# Shaping a nanobody against a viral glutaredoxin

How does a binder grip a surface where greasy side chains lie among polar groups and exposed backbone? Covering nonpolar atoms is generally favorable, but a polar group stripped of water needs a new partner, and everything must fit without crowding. That is the problem posed by this site, built from helices, strands and loops, on a probable glutaredoxin from Megamimivirinae.

Target sequence: MSYYMSPIVQKITGADPGTFVLFYVPECPYCQRALSTLRERNLPFKGYNINNISGNMPRLLQVLTTYSNLTGFNPYHTTKPIIFINGKFIGGMDDLAKYLDVQFTQ

Starting nanobody: QLQLVESGGGLVQAGGSMRLSCAASGFTFVDAYGWHRQAPGKQRELVAKILIASTKYDDSVKGRFTISRDNTKNTVYLQMNSLKVEDTAVYYCAARVYSGGTVSDYWGQGTQVTVSS

A model of the two together, with the target as the first chain:
């Protein structure tokens, strides 16, 4: 019996509990804001520059879509950054803000 | 079946301490917990919340209350010290699960805390 998982997905599922995993490009303002937010709040994260992924954004999206049942990745999310925690998809910068600024509702 | 069960409430003298617990039964992982309280005639208010790596407290309880979580037991705690009569309220546990961009919030039934002078 053999289990294979993409190196991209392994970065998501292999991160320590409570550590954000963030796929970004340096020139993207939303990416810069997400990174700044995590640093300013002293939150642990691992950032991966999409330009350093073989096949760049198109390959990243293909892999994330293929494994969407595992991580909850939304295939319609085609923007940057792409953020996970605890092996699960959060979204982009606006979703990170909502995740961090929890306002419980009934 | 997903449910939150609070325990630990009761009667305590002012200046005393009390610890509330909330067990999150049936959850795989809880992204955030909150403790809220509602005093008679008042609106429900946040007391403390805890995300994976960070906590936040209402100013009225800062320095006196401590929220903590045990992820192996899916349980959140509220340690309440130096209790005041104005801390008297029903305390509610809340839990948030975030999956695939969807937010789901769950609430317990509440536990009464009464601080006597």
């Amino acid at each position: 019996m053999s289990y294979y998982m993409s190196p991209i997905v392994q970065k998501i599922t292999g991160a320590d509990p409570g550590t954000f995993v963030l796929f970004y490009v340096p020139e993207c303002p939303y990416c810069q804001r997400a990174l700044s937010t995590l640093r300013e709040r002293n939150l642990p994260f691992k950032g991966y520059n999409i330009n350093n992924i073989s096949g760049n954004m198109p390959r990243l999206l293909q892999v994330l879509t293929t494994y969407s049942n595992l991580t909850g990745f939304n295939p319609y999310h085609t923007t940057k950054p792409i953020i996970f925690i605890n092996g699960k998809f959060i979204g982009g910068m606006d979703d990170l803000a909502k995740y961090l600024d929890v306002q419980f509702t009934q | 079946q997903l449910q939150l069960v609070e325990s630990g409430g009761g009667l305590v003298q002012a200046g005393g301490s009390m610890r509330l617990s909330c067990a999150a039964s049936g959850f795989t992982f809880v992204d955030a917990y909150g403790w809220h309280r509602q005093a008679p005639g008042k609106q429900r208010e946040l007391v403390a919340k805890i995300l994976i790596a960070s906590t936040k407290y209402d100013d009225s309880v800062k320095g006196r209350f401590t929220i903590s979580r045990d992820n192996t037991k899916n349980t959140v705690y509220l340690q309440m010290n130096s209790l005041k009569v104005e801390d008297t309220a029903v305390y509610y546990c809340a839990a948030r699960v975030y999956s695939g961009g969807t937010v789901s919030d769950y609430w317990g039934q509440g536990t009464q805390v009464t601080v006597s002078s």

All structures and effects on binding described here come from computational prediction, not measurement. Residues are numbered sequentially along each chain, without an antibody numbering scheme. Each mutant is built from, and compared with, the best design so far, called the baseline.

## 1. Neighbors in CDR3

Computationally, the binder carrying p.Val97Asp/p.Tyr98Arg binds far less favorably than the baseline. Binder Val97 has no stable partner, but Tyr98 rests against target Ile90 and Tyr99 and hydrogen-bonds to the Ile90 backbone. The newly charged mutant cannot be placed reliably on the target, so neither swap can be singled out.

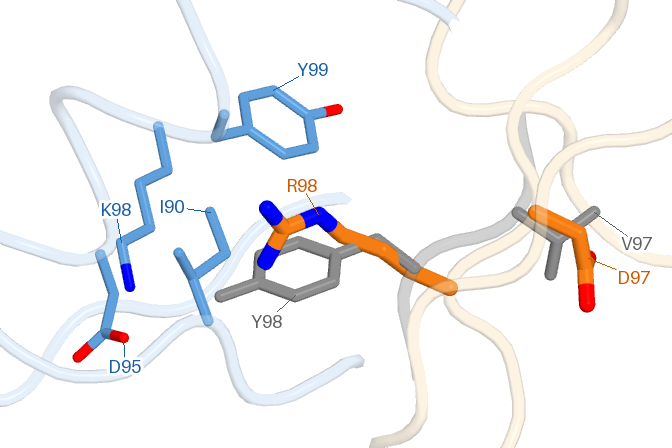
The p.Val97Asp/p.Tyr98Arg mutant is overlaid on the earlier pose, with old side chains gray, new ones orange, and target Ile90, Asp95, Lys98 and Tyr99 blue. Only one of the repeated predictions is pictured each time, with dashes for its possible hydrogen bonds; only those that persist from model to model count as bonds in the text.

## 2. Position 54 in CDR2

One would expect p.Ser54Leu to bind much more tightly than the baseline. The binder's serine makes no lasting contact, whereas leucine reaches target Arg41 and Leu43. Leucine can pair with another leucine or with arginine's hydrocarbon stem, which plausibly explains the gain in this pose. The swap is carried forward.

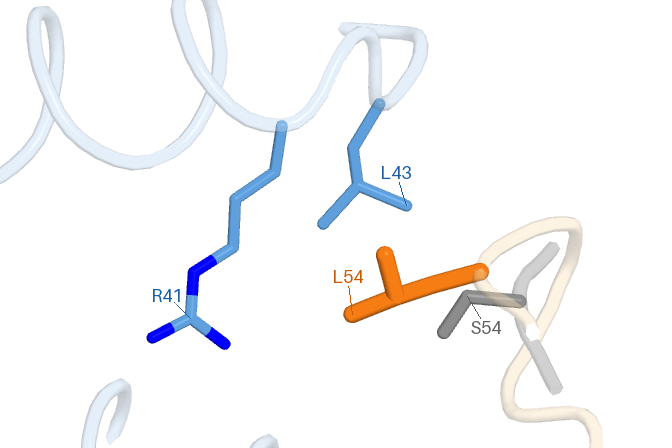
The p.Ser54Leu swap appears beside target Arg41 and Leu43.

## 3. Aromatics in CDR1 and CDR2

For p.Phe29Tyr/p.Leu54Phe, predicted association is strongly disfavored relative to the baseline. Binder Phe29 lies against target Pro17 and Asn86, and binder Leu54 against target Arg41 and Leu43. The added hydroxyl or the bulkier ring might fit poorly, but no dependable structure emerges to tell us.

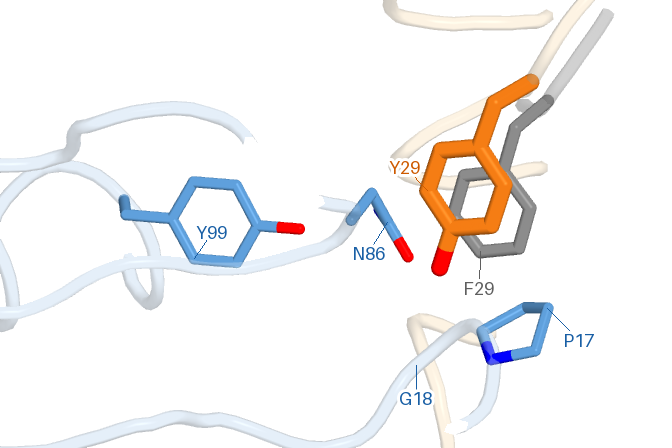
The p.Phe29Tyr swap is overlaid on the earlier pose near target Pro17, Gly18, Asn86 and Tyr99.

## 4. Smaller residues at 29 and 54

The prediction flags p.Phe29Ala/p.Leu54Ser as probably much looser than the baseline. Alanine gives up target Pro17 and Asn86, serine gives up target Arg41 and Leu43, and binder Leu51 also leaves target Tyr99. Because this mutant undoes the useful swap at 54, the separate cost of shortening Phe29 is unknown.

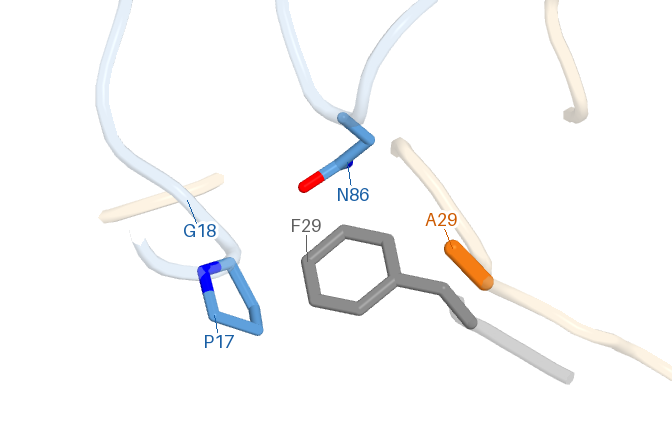
The p.Phe29Ala swap is shown with target Pro17, Gly18 and Asn86.

## 5. CDR1 and the framework

Computationally, p.Tyr33Ile/p.Ala94Met compares very unfavorably with the baseline. Both binder positions face target Phe104: Tyr33 grazes it, while framework Ala94 sits against it. Methionine may need more room than is available, although a paired change with no trustworthy pose leaves the cause open.

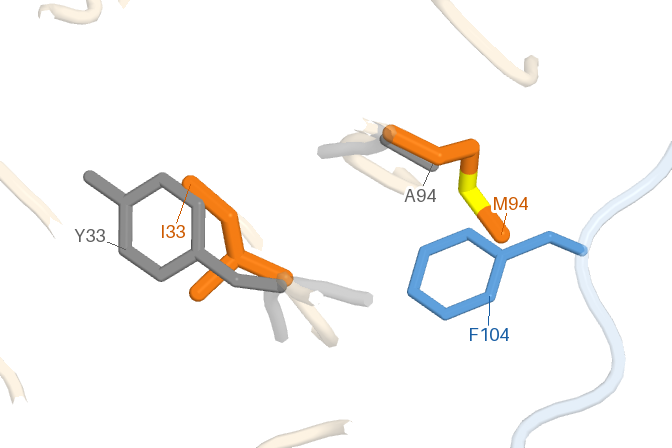
The p.Tyr33Ile/p.Ala94Met mutant is overlaid on the earlier pose around target Phe104.

## 6. The far end of CDR3

One would expect p.Val103Trp/p.Asp105Gln to bind more tightly than the baseline. Binder Val103 has no consistent contact, but tryptophan's broad ring covers target Tyr99 and Val102. Binder Gln105 keeps aspartate's contact with target Phe104 and hydrogen bonding to target Thr105, and now also nestles against that threonine.

Contacts elsewhere rearrange: binder Lys49 gains target Phe104, for example, while binder Trp107 loses it. Extra nonpolar burial is a reasonable explanation, though the credit cannot be divided. Both swaps are kept.

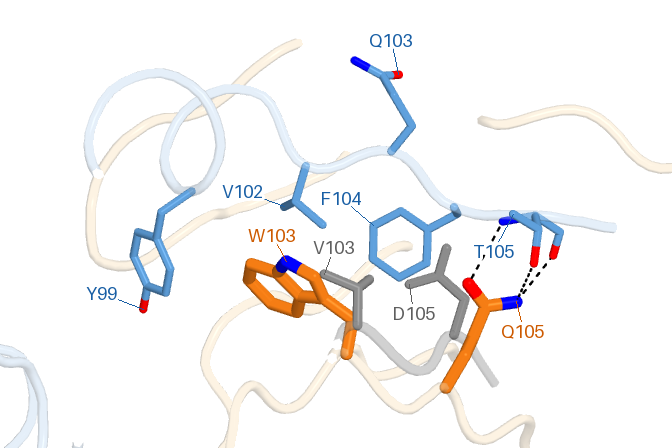
The p.Val103Trp/p.Asp105Gln swaps appear with target Tyr99 and Val102 through Thr105.

## 7. Positions 53 and 96

For p.Ala53Val/p.Arg96Leu, modelled association is favored over the baseline. In CDR2, valine only brushes target Asn42, Leu43 and Pro44, where alanine brushes Leu43. In CDR3, leucine preserves arginine's packing against target Val102 and Phe104 but forfeits a hydrogen bond to the target's Gln103 backbone.

Binder Leu46 also gains target Phe104, and binder Ile52 gains target Tyr99. Better nonpolar packing may outweigh the lost bond. The pair joins the baseline.

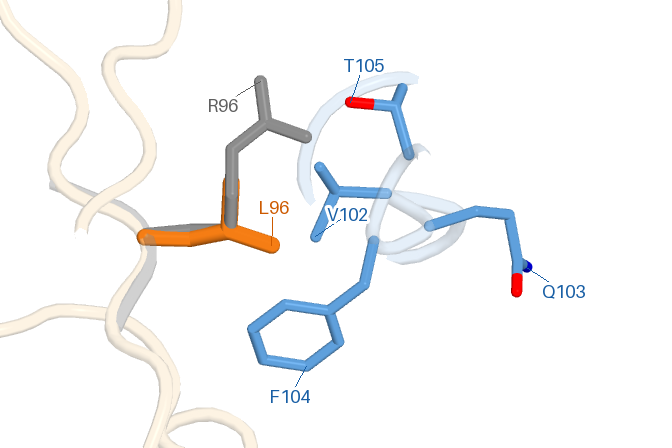
The p.Arg96Leu swap is shown beside target Val102 through Thr105.

## 8. Positions 49 and 96

The prediction flags p.Lys49Gln/p.Leu96Val as probably looser than the baseline. Both new residues still touch target Phe104. However, glutamine in CDR2 lacks lysine's hydrogen bond to the target's Val102 backbone, and valine no longer reaches Val102. Either shortening could matter, as could the loss of the contacts just gained by binder Leu46 and Ile52.

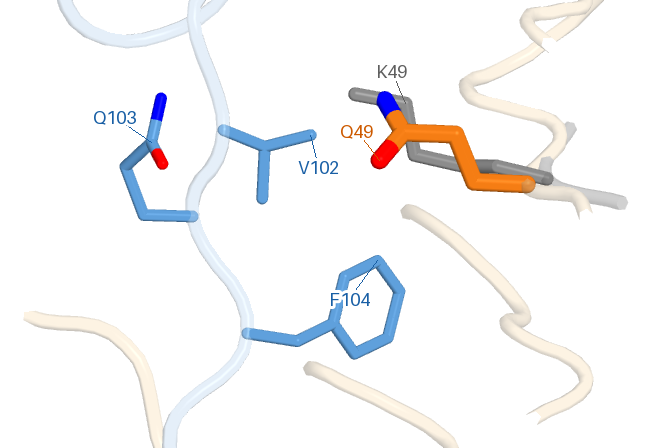
The p.Lys49Gln swap appears with target Val102, Gln103 and Phe104.

## 9. Position 49 alone

Computationally, the binder carrying p.Lys49Tyr binds far less favorably than the baseline. Tyrosine keeps contact with target Phe104, but the bond to the target's Val102 backbone disappears again, and binder Ile52 leaves target Tyr99. Together with mutant 8, this suggests that lysine's flexible stem delivers a donor to a backbone carbonyl that neither replacement engages.

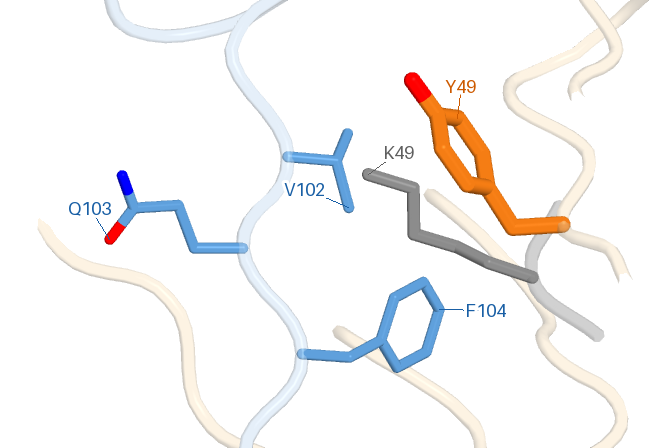
The p.Lys49Tyr swap appears with target Val102, Gln103 and Phe104.

## 10. Positions 31 and 54

One would expect p.Asp31Gly/p.Leu54Asp to bind about as tightly as the baseline, which stays in place. In CDR1, Asp31 touches and hydrogen-bonds to target Tyr99, whereas glycine bonds to it through its own backbone. Binder Asp54 loses leucine's contacts with target Arg41 and Leu43.

The pose also shifts, taking binder Phe29 from target Pro17, Gly18 and Asn86 to Lys88 and Ile90. This rearrangement may offset the losses, implying that the value of Leu54 depends on context.

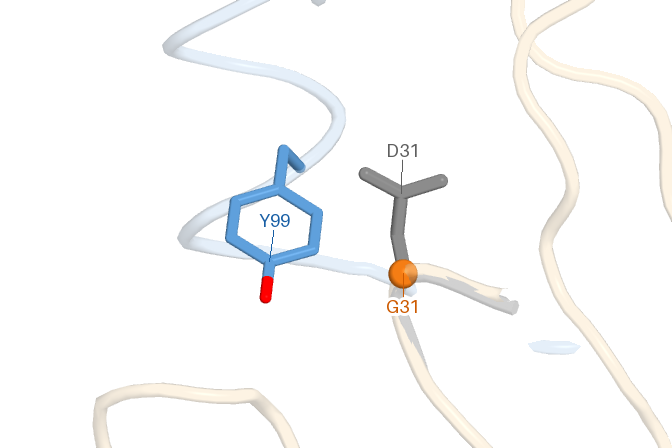
The p.Asp31Gly swap is shown near target Tyr99, with the old binder overlaid on the new pose.

## 11. Position 94 alone

For p.Ala94Phe, predicted association is strongly disfavored relative to the baseline. Alanine touches target Phe104, yet the larger ring finds no stable partner, and binder His36, Leu46 and Lys49 all lose Phe104 too. Bulk here probably fills the space that the target's ring needs, consistent with the methionine in mutant 5.

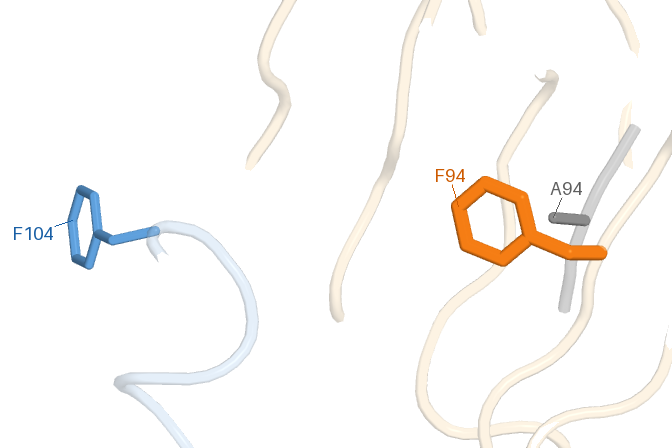
The p.Ala94Phe swap is shown with target Phe104.

## 12. Isoleucines at 31 and 103

The prediction flags p.Asp31Ile/p.Trp103Ile as probably much looser than the baseline. Binder Ile31 still touches target Tyr99 but loses aspartate's hydrogen bond. Binder Ile103 leaves that tyrosine and only skims target Val102, while binder Phe29 moves to target Lys88. A poorer hold around Tyr99 is plausible, with either swap potentially responsible.

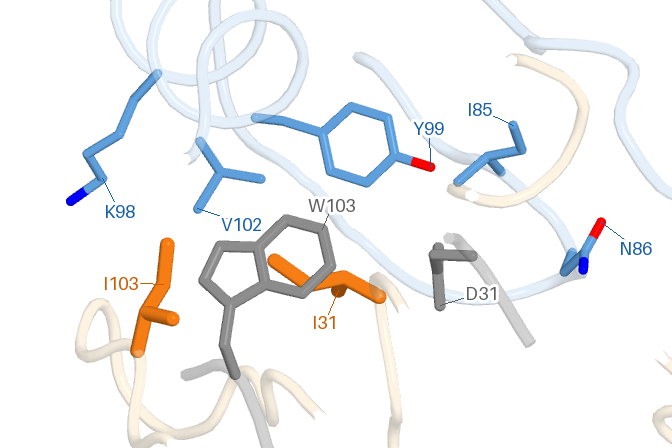
The p.Asp31Ile/p.Trp103Ile swaps appear with target Ile85, Asn86, Lys98, Tyr99 and Val102.

## 13. The hydroxyl at 33

Computationally, p.Tyr33Phe binds comparably to the baseline and is not adopted. Either ring only grazes target Phe104, so the hydroxyl seems dispensable. Binder Leu46 loses its contact with Phe104 at no evident cost.

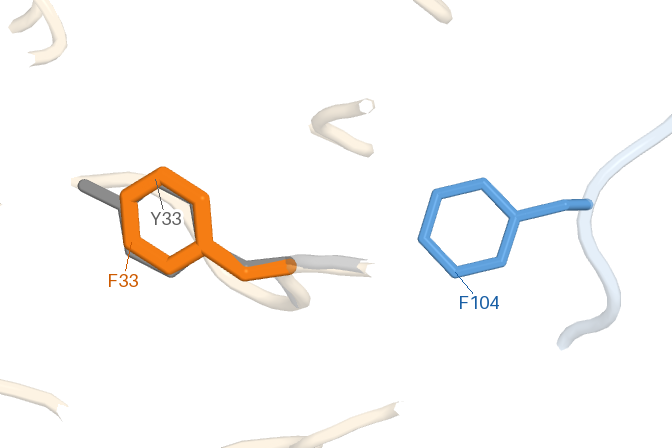
The p.Tyr33Phe swap is shown beside target Phe104.

## 14. Positions 52 and 103

One would expect p.Ile52Tyr/p.Trp103Gly to bind much more weakly than the baseline. In CDR2, tyrosine keeps isoleucine's contacts with target Gly18, Ile85 and Tyr99, trades Leu43 for Phe20, and adds hydrogen bonds to Asn86 and Tyr99. Glycine abandons tryptophan's hold on target Tyr99 and Val102, and binder Leu46 and Lys49 lose target Phe104. As in mutant 12, removing the tryptophan is a likely but unisolated cause.

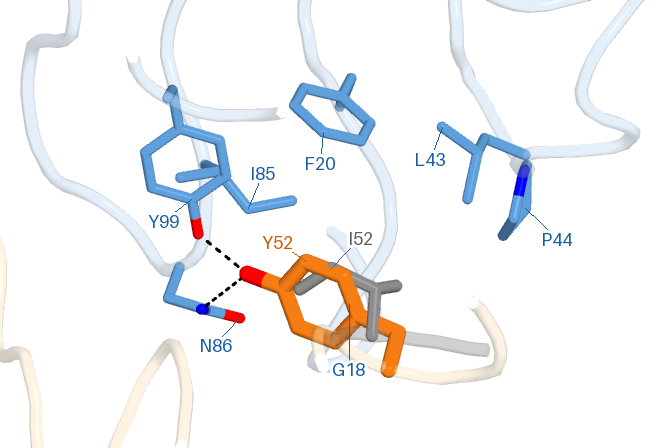
The p.Ile52Tyr swap appears among target Gly18, Phe20, Leu43, Ile85, Asn86 and Tyr99.

## 15. A larger ring at 33

For p.Tyr33Trp, modelled association is on par with the baseline, which is retained. Even tryptophan merely brushes target Phe104, and binder Leu46 again loses that contact. This peripheral position appears indifferent to which of these aromatic rings it carries.

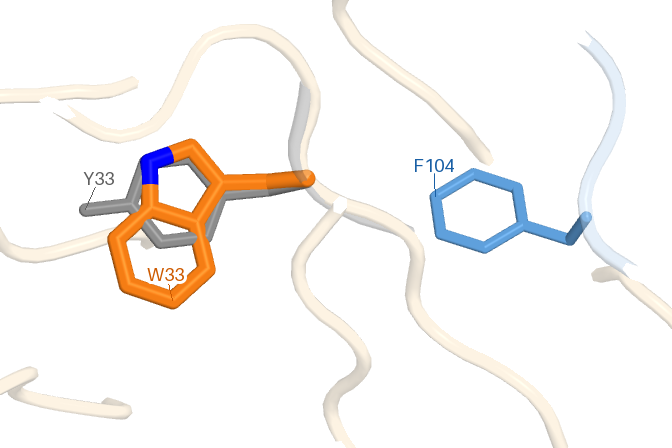
The p.Tyr33Trp swap is shown beside target Phe104.

## 16. An amide at 98

The prediction flags p.Tyr98Asn as probably indistinguishable from the baseline, and the swap is not kept. Asparagine retains tyrosine's contact with target Tyr99 but loses Ile90, while binder Ile52 gains target Pro44. The ring therefore seems unnecessary in this background.

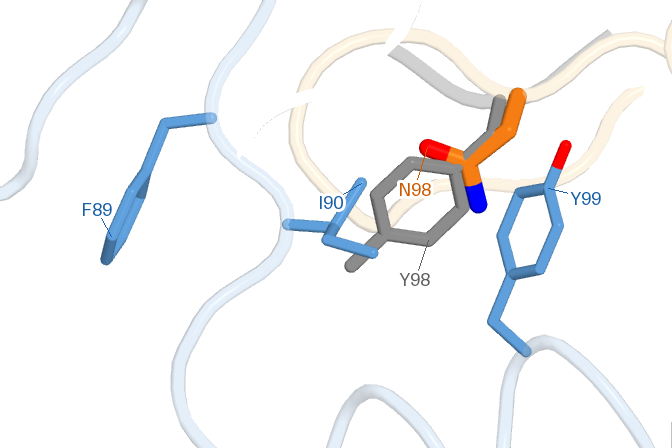
The p.Tyr98Asn swap appears with target Phe89, Ile90 and Tyr99.

## What the target asks of a binder

The best design overall is mutant 7, which carries p.Ala53Val/p.Ser54Leu/p.Arg96Leu/p.Val103Trp/p.Asp105Gln. It is predicted to bind far better than the start, and its interface is modelled with confidence.

Final sequence: QLQLVESGGGLVQAGGSMRLSCAASGFTFVDAYGWHRQAPGKQRELVAKILIVLTKYDDSVKGRFTISRDNTKNTVYLQMNSLKVEDTAVYYCAALVYSGGTWSQYWGQGTQVTVSS

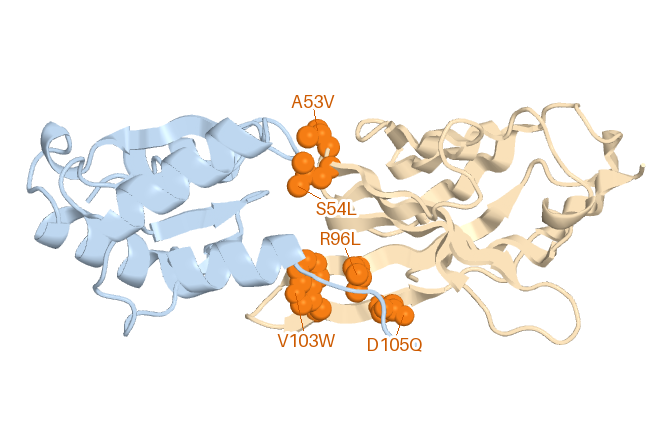
The final complex shows the target in pale blue and the binder in pale orange, with side chains that differ from the start as orange spheres.

The predictions favor a binder that cradles target Phe104 with His36, Leu46, Lys49, Ala94, Leu96 and Gln105. Binder position 94 does best small, and position 49 as a lysine that also bonds to the target's backbone. Around target Tyr99 and Val102, paired swaps point to a broad aromatic at binder 103 and leucine at 96, alongside Leu51 and a hydrogen-bonding partner at 31.

In the final pose, the predictions also favor leucine at binder 54, against target Arg41 and Leu43. Nonpolar binder Phe29 and Ile52 cover the surface near target Gly18, though neither is tested alone. There is more freedom at binder 33, among aromatics, and at 98, which accepts asparagine. The changes to avoid are adding bulk at 94, replacing Lys49 and, less certainly, shrinking Trp103 or putting charges at 97 and 98 together.